Changing an antibody Fv against a UTRA domain-containing protein

The target is a UTRA domain-containing protein from Selenomonadaceae.

Target sequence: KKFEIVHPSPEVAEKLKMSTEDFVYDIIRIRYLDGKPENVEYTQMPIEVIPGIKQEVLMNSIYNHIENTLKLQIQSAHRTVSADMPTEEEKEFLQIEGVLPVLQVAQVAFLSDGRPFEYSKSRHRADTSVFRAVSIH

Starting Fv, numbered sequentially along each chain: VH: EVKLEESGGGLVQPGGSMKLSCVASGFTYKNYEINWVRQSPEKGLEWVAEILITPNVDVTYYAESVKGRFTISSDKSKRSVYLQMNNLRAEDTGIYFCSLGHILLQYWGQGTLVTVSS VL: QAVVTQESALTTSPGETVTLTCRSSTGAITTNNLLNWVQEKPDHLFTGLIGGTNYRVPGVPARFSGSLIGDKAALTITGAQTDDEAIYFCALLYGNSWVFGGGTKLTVL

A model of the two together, with the target as the first chain:
């Protein structure tokens, strides 16, 4: 839906431990399940950490580019799950006609060397999405 | 100040070989792209090859017209990129530029002339 | 095979605003396209100006700006100077390949 090269907002710069004078890819994708929109994903990635993202990479797999082309190791992700109401734009993206909340999963992902490489927010239709976690102790 | 300097051009016969060099300095990027672009009166600007240089790996791409004949490589210790050109043809004649892209085609050298006489 | 089309020549005067355009044979140019504007001055002196839609390369004067107009990308020079007389190339990325337009020769009289 969107792919641009921009300066990060102060919030994005803080999450990605970068300067607002540096650059990120700014990516918006709509994900479909069984032909119906399920979530919209807002992704920002520092160019200096993950170089070489071009149109071809976006259509195939960004994580494959990171791991197999750039030979980087993805180690961890820090997630925050919350509820929210959709924006007017998100009602259009997700085809929401009535009152339906969204499930937000915000994530900062890290490489094995500790550098953050991705700040994303995925906003899911609440009527089709379930968050599950298993705790092992 | 970012500086790029190409070298190694000259006169070569069809079927011959030539190696171009690009020395890039004046920047601190750990990840960067070097593109070779050539200019001729007949074709204008034509992209030739790219190398994406990272601390872990180099990734290369080639224009269809040069695949199998040209090889791009780097020597990170010398901040140098090389374009090995084999089986040269008259249509390879032109001024060859290297361009440094941290983002896109930002900085350019002054070019080196390659003449393939038939 | 993708073709990038530009005006062959444009003439302007010092102080005027001039707009150069770039068109793709494969469809509309959008914010999803990687685009580069490059200036060539005499003796093959190339300088990157604008990346993407409107990222200005550091050191490039503010009078240069990029935009999208309809299906085309545009480079606008606001308050043209005699030193802006040059050839301006548009480059679009298709897959992993850059494709250049034929260049627009800008004359400033």
């Amino acid at each position: 839906k969107k792919f641009e090269i921009v300066h990060p907002s102060p919030e994005v710069a803080e999450k990605l431990k970068m300067s607002t004078e540096d650059f990120v890819y700014d990516i918006i994708r709509i994900r479909y399940l069984d032909g119906k929109p399920e979530n919209v994903e807002y992704t920002q990635m520092p160019i200096e950490v993950i170089p070489g993202i071009k149109q071809e990479v976006l259509m195939n797999s960004i994580y494959n580019h990171i791991e197999n082309t750039l030979k980087l190791q993805i180690q961890s992700a820090h997630r925050t799950v919350s509820a929210d109401m959709p924006t007017e734009e998100e009602k259009e993206f997700l085809q929401i006609e009535g009152v339906l909340p969204v499930l937000q999963v915000a994530q900062v992902a890290f490489l094995s060397d500790g550098r953050p490489f991705e700040y994303s927010k995925s906003r899911h239709r609440a009527d089709t999405s379930v968050f599950r976690a298993v705790s092992i102790h | 100040e970012v500086k790029l300097e190409e070298s190694g051009g000259g006169l070569v016969q069809p079927g011959g070989s030539m190696k171009l060099s690009c020395v890039a300095s004046g920047f601190t990027y750990k990840n960067y792209e070097i593109n070779w672009v050539r200019q001729s009166p007949e074709k204008g600007l034509e992209w030739v090859a790219e190398i994406l240089i990272t601390p872990n790996v180099d990734v290369t791409y080639y224009a269809e017209s040069v695949k199998g004949r040209f090889t791009i490589s780097s020597d990170k210790s010398k901040r140098s990129v090389y374009l090995q050109m084999n089986n040269l043809r008259a249509e390879d004649t032109g001024i060859y530029f290297c361009s440094l892209g941290h983002i896109l085609l930002q900085y350019w050298g002054q070019g080196t002339l390659v003449t393939v006489s038939s | 095979q993708a073709v990038v089309t530009q005006e062959s020549a444009l003439t302007t005067s010092p102080g005027e605003t001039v707009t150069l355009t770039c068109r793709s044979s494969t469809g509309a140019i959008t914010t999803n396209n990687l685009l580069n504007w490059v200036q060539e001055k005499p003796d093959h002196l190339f300088t990157g100006l604008i990346g993407g839609t409107n990222y200005r390369v550091p050191g490039v004067p503010a009078r240069f700006s990029g935009s999208l107009i309809g299906d085309k990308a545009a480079l606008t020079i606001t308050g043209a100077q005699t030193d802006d007389e040059a050839i301006y190339f548009c480059a679009l990325l298709y897959g992993n390949s850059w494709v250049f337009g034929g260049g627009t020769k800008l004359t400033v009289l």

All structures and binding outcomes here are computational estimates, and none has been measured.

The first design makes the change VL T31I in CDR-L1, where threonine grazes target F3 and E4. Predicted binding moves downward from the starting Fv, which remains the baseline. The variant has no reliable bound structure, so the reason is uncertain, but a hydroxyl may suit the neighborhood of acidic E4 better than a hydrocarbon does.

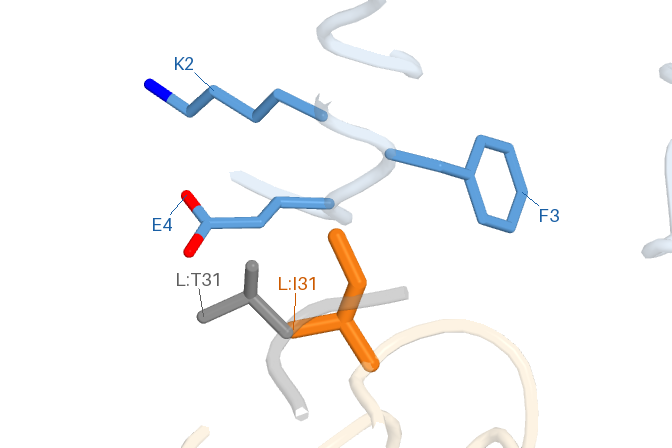
VL T31I is overlaid on the earlier pose near target K2, F3 and E4, with the old side chain gray, the new one orange and target residues blue. The close-ups each come from a single predicted structure, whose polar contacts are dashed; the text counts only contacts that most of the models share.

VH N31R replaces a CDR-H1 asparagine that hydrogen-bonds to the backbone of target E48 and rests against P51. Built from the baseline, this variant is predicted to be a much weaker binder. It cannot be placed with confidence. Although arginine could in principle pair with E48, it is probably too long to reproduce asparagine's close backbone contact.

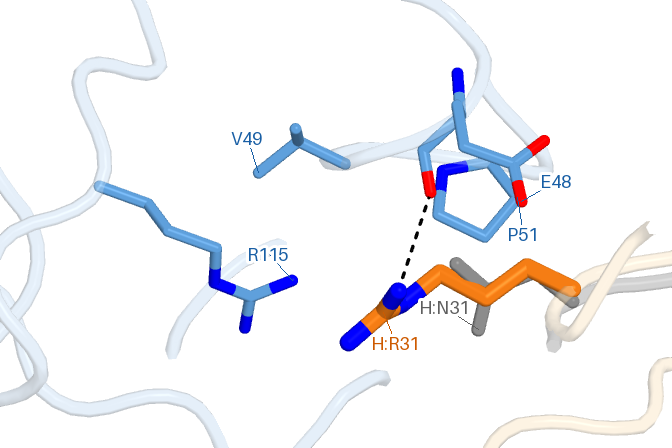
VH N31R is shown with target E48, V49, P51 and R115.

VH V57I enlarges a CDR-H2 valine that lies against target L70 and K71. The change weakens computed binding, and its new contacts are unresolved. Isoleucine adds only one carbon, which suggests that there is little spare room here.

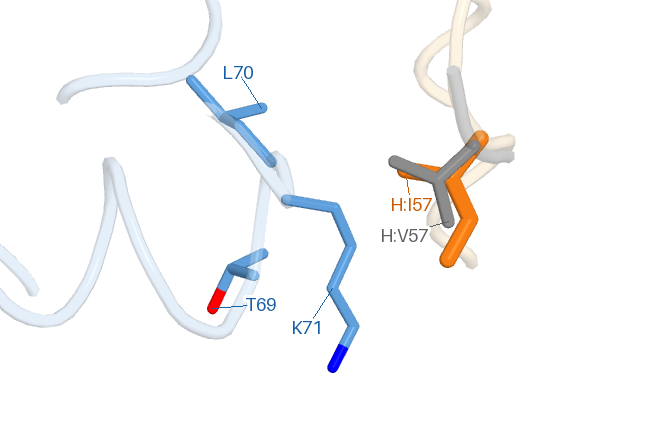
VH V57I is shown with target T69, L70 and K71.

VH V57F puts an aromatic ring in place of the same valine beside target L70 and K71. Predicted binding worsens sharply, and no dependable complex emerges. The penalty grows from isoleucine to phenylalanine, as it would if crowding were the cause.

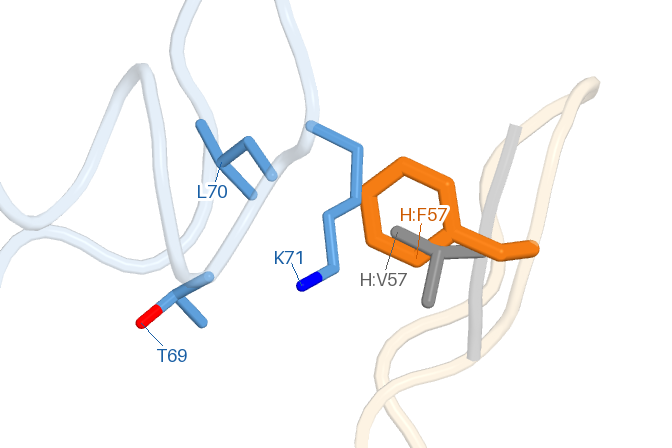
VH V57F is shown with target T69, L70 and K71.

The next design combines VH K30H + VH L52F + VH V57I. In the baseline, K30 brushes target E48, L52 sits against target P51, and V57 meets target L70 and K71. The variant is predicted to fall far short of the baseline, and its placement is uncertain. V57I is already unfavorable alone; the further loss could come from either other change or from the combination.

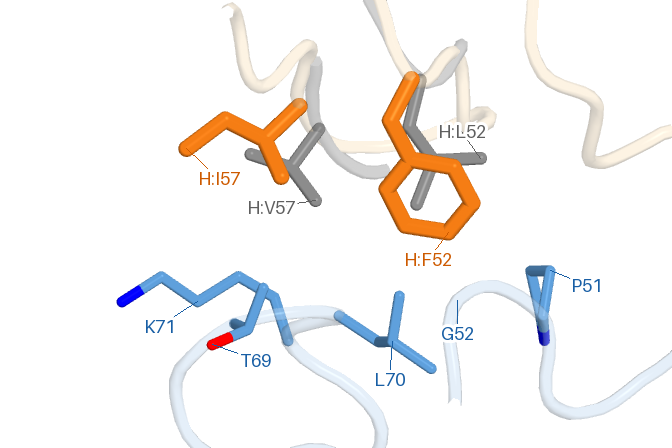
VH L52F + VH V57I are shown with target P51, G52, L70 and K71.

VH Y29V + VH L52A + VL N32F alters three loops. Y29 has a glancing contact with target E48, L52 covers target P51, and N32 skims target K1, K2, F3 and Q55. Computed binding moves steeply downward, with no trustworthy pose. Alanine may leave P51 uncovered, or phenylalanine may fit poorly among mostly polar neighbors, but this design cannot separate the effects.

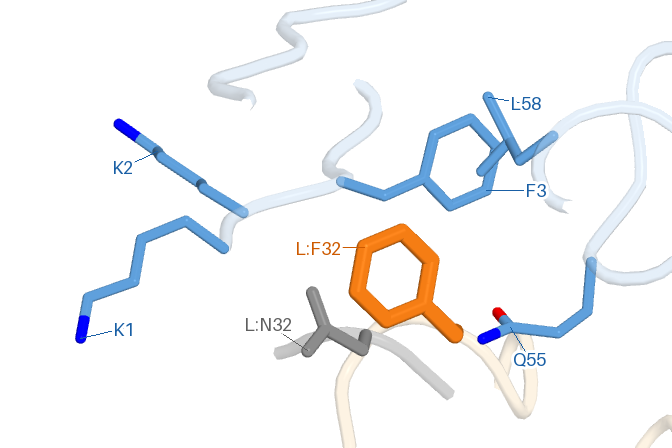
VL N32F is overlaid on the earlier pose near target K1, K2, F3 and Q55.

VH N31V + VH H102K + VL T31I replaces two hydrogen-bond partners of target E48, along with the threonine near target F3 and E4. The variant is a far weaker predicted binder than the baseline, and its contacts cannot be assigned. Valine has no side-chain hydrogen-bonding group, and T31I is unfavorable alone, so both are plausible contributors. The share due to H102K is unknown.

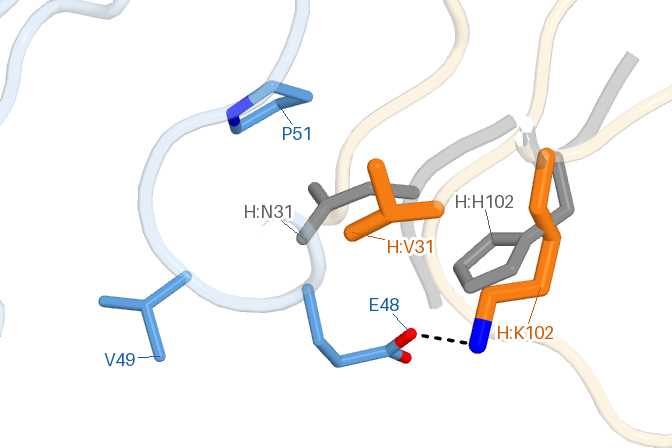
VH N31V + VH H102K are shown with target E48, V49 and P51.

VH E33M removes a CDR-H1 charge that only just reaches target G52 and K54. The change has essentially no effect on predicted binding, so the starting Fv is still the baseline. Methionine makes only a faint contact with K54, and the glutamate apparently gains little from being near that lysine.

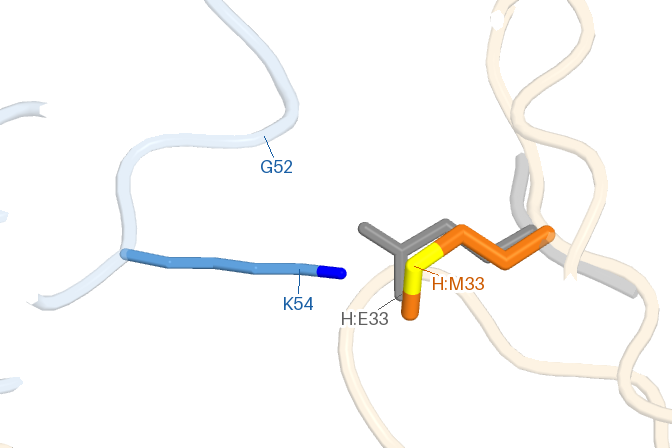
VH E33M is shown with target G52 and K54.

VH L104F changes a CDR-H3 leucine that has no consistent contact with the target. Predicted binding improves, and this design becomes the baseline. Phenylalanine lies against target F23, while VH I103 gains contact with target I47 and VL L34 with target I5. The broad ring probably reaches a hydrophobic patch that leucine misses and helps neighboring side chains settle onto it.

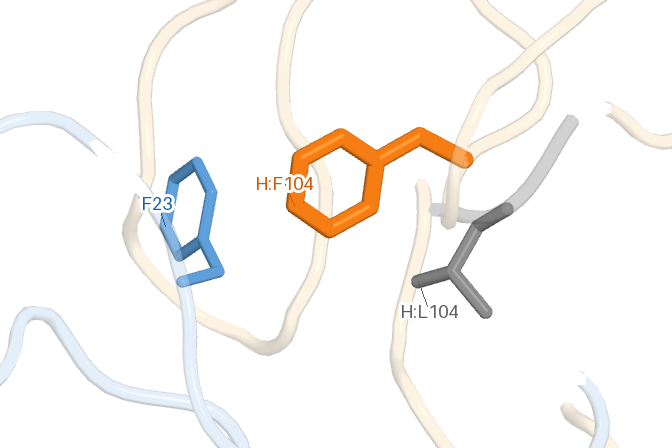
VH L104F is shown with target F23.

Next comes VH H102K + VH I103V + VL N32S. In the current baseline, H102 only brushes target I47 and E48, I103 contacts target I5, F23 and I47, and N32 leans on target F3 and hydrogen-bonds to its backbone. The variant is predicted to outperform the baseline, and all three changes are carried forward.

VH K102 forms a salt bridge with target E48, VH V103 retains the I5 and I47 contacts, and VL S32 stays against F3, with a hydrogen bond between their backbones. The new charge pair is a plausible source of the gain, although no design isolates it. Lysine's acceptance here suggests that the earlier loss with H102K arose from its companion changes or the different background.

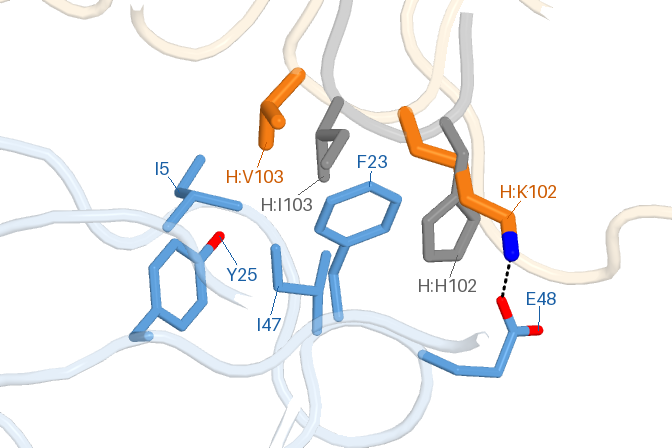
VH H102K + VH I103V are shown with target I5, F23, I47 and E48.

VH L52S puts a small polar residue in place of the CDR-H2 leucine that covers target P51. Predicted binding drops far below the baseline, and the variant has no well-defined pose. Proline presents a nonpolar ring that serine probably cannot bury. The losses in the combinations containing alanine or phenylalanine here are also compatible with a preference for leucine's size and shape.

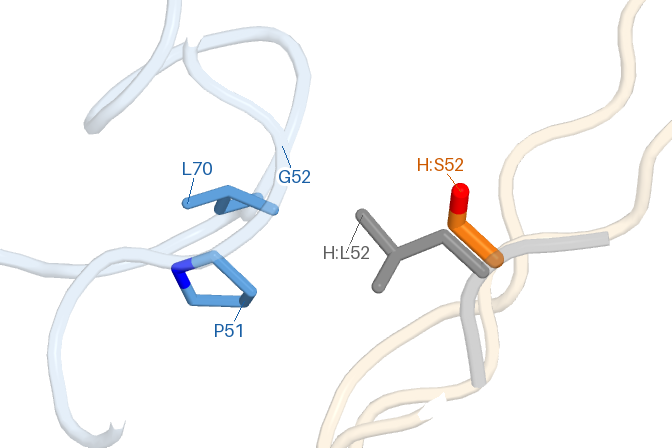
VH L52S is shown with target P51, G52 and L70.

VH L105E introduces a charge at a CDR-H3 position where leucine makes no lasting target contact. This variant is the stronger predicted binder and becomes the baseline. Glutamate makes no lasting contact either, but the interface shifts elsewhere. VH V103 trades target I5 for F23, VL T31 moves its hydrogen bond from the target F3 backbone to E4, and VL S32 bonds to the F3 backbone through its side chain instead of its own backbone. Direct contacts do not explain the gain; an effect on loop position is possible.

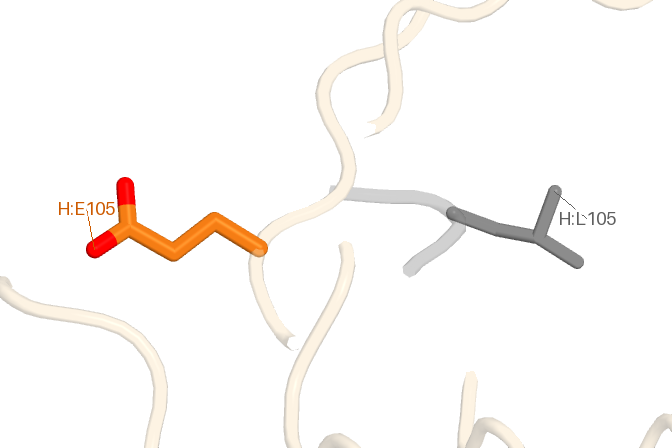
VH L105E is shown with the old binder overlaid on the new pose and no target residue near enough to draw.

VL G95L adds a side chain to a CDR-L3 glycine whose backbone hydrogen-bonds to target Q55. The change leaves computed binding about the same and is not kept. Leucine merely grazes Q55, so the lost bond seems either to matter little or to be offset.

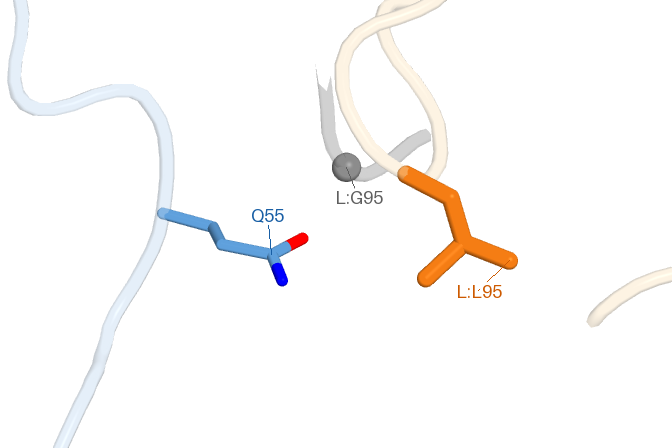
VL G95L is shown with target Q55.

VH E33Y + VH G101K + VL S32N changes two VH residues that lack persistent target contacts in the baseline, plus the serine bonded to the target F3 backbone. The variant is predicted to perform like the baseline, which is retained. VH Y33 rests against target K54, VH K101 finds no regular partner, and VL N32 preserves the bond to F3. Either small polar residue appears workable at VL 32, although opposing effects could be cancelling.

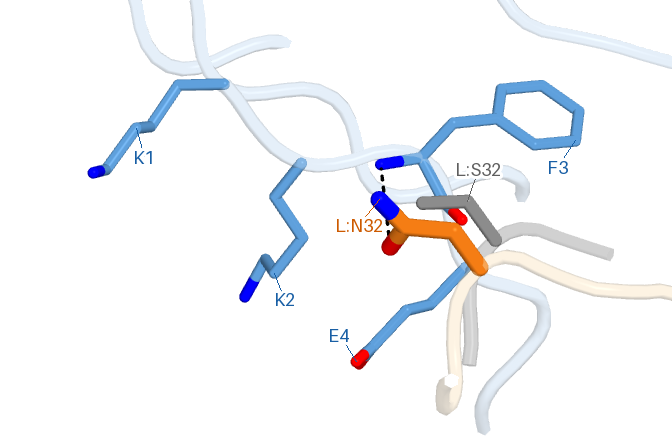
VL S32N is shown with target K1, K2, F3 and E4.

VL L34R replaces a CDR-L1 leucine lying against target I5 and K54. Predicted binding shows no clear movement, and leucine stays. Arginine keeps both contacts and adds a hydrogen bond to the backbone of target I53. Its aliphatic stem probably stands in for leucine, while the cost of bringing a positive charge near K54 may offset the new bond.

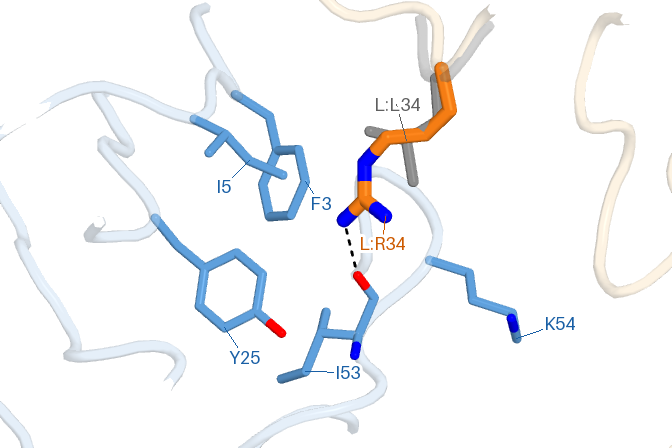
VL L34R is shown with target I5, I53 and K54.

VL G95A adds a methyl group to the glycine bonded to target Q55. The variant is predicted to be neither stronger nor weaker than the baseline and is not adopted. Alanine loses that bond and lightly touches target K54. Together with the leucine result, this suggests a tolerant position.

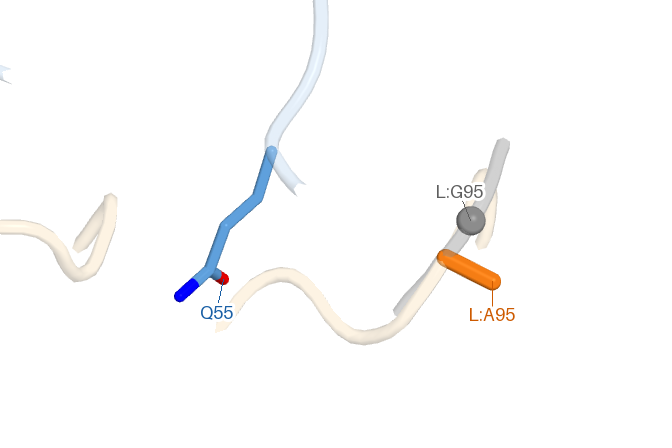
VL G95A is shown with target Q55.

The best design overall carries VH H102K + VH I103V + VH L104F + VH L105E + VL N32S. Its predicted binding is far better than that of the starting Fv, and its interface is modelled with confidence.

Final sequence: VH: EVKLEESGGGLVQPGGSMKLSCVASGFTYKNYEINWVRQSPEKGLEWVAEILITPNVDVTYYAESVKGRFTISSDKSKRSVYLQMNNLRAEDTGIYFCSLGKVFEQYWGQGTLVTVSS VL: QAVVTQESALTTSPGETVTLTCRSSTGAITTSNLLNWVQEKPDHLFTGLIGGTNYRVPGVPARFSGSLIGDKAALTITGAQTDDEAIYFCALLYGNSWVFGGGTKLTVL

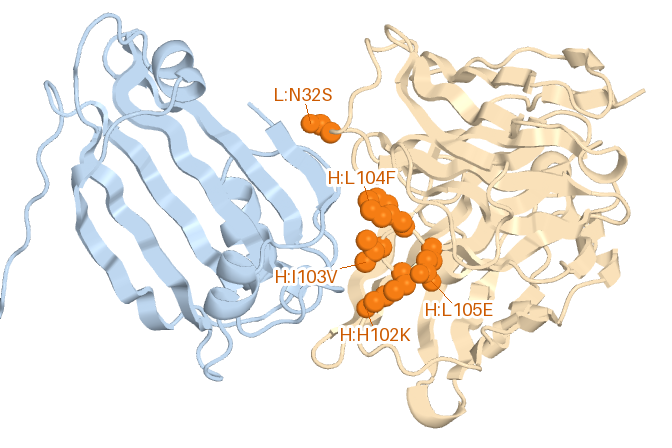
The whole final complex is shown with the target pale blue, the binder pale orange and the side chains that differ from the start as orange spheres.

Against this target, the predictions favor hydrophobic cover for I5, F23 and I47. An aromatic ring at VH 104 and an aliphatic residue at VH 103 supply it, helped by VL L34 and VL Y55. The favored design also pairs charges, VH K102 with target E48 and VH E50 with target K54, while VL L93 lies along that lysine. The roles of VH E50, VL Y55 and VL L93 rest on modelled contacts alone.

Short polar side chains are favored where hydrogen bonds form: asparagine at VH 31 for target E48, threonine at VL 31 for target E4, and serine or perhaps asparagine at VL 32 for the target F3 backbone. In CDR-H2, the untested VH N56 bonds to the backbone of target L70 and K71, valine at VH 57 fits against the same residues, and leucine at VH 52 covers target P51. Glutamate is preferred to leucine at VH 105, apparently for indirect reasons.

The predictions argue against extra bulk at VH 57, a small polar residue at VH 52, arginine at VH 31 and isoleucine at VL 31. They show little to gain from the changes tried at VH 33, VH 101, VL 34 and VL 95, even when a new contact appears.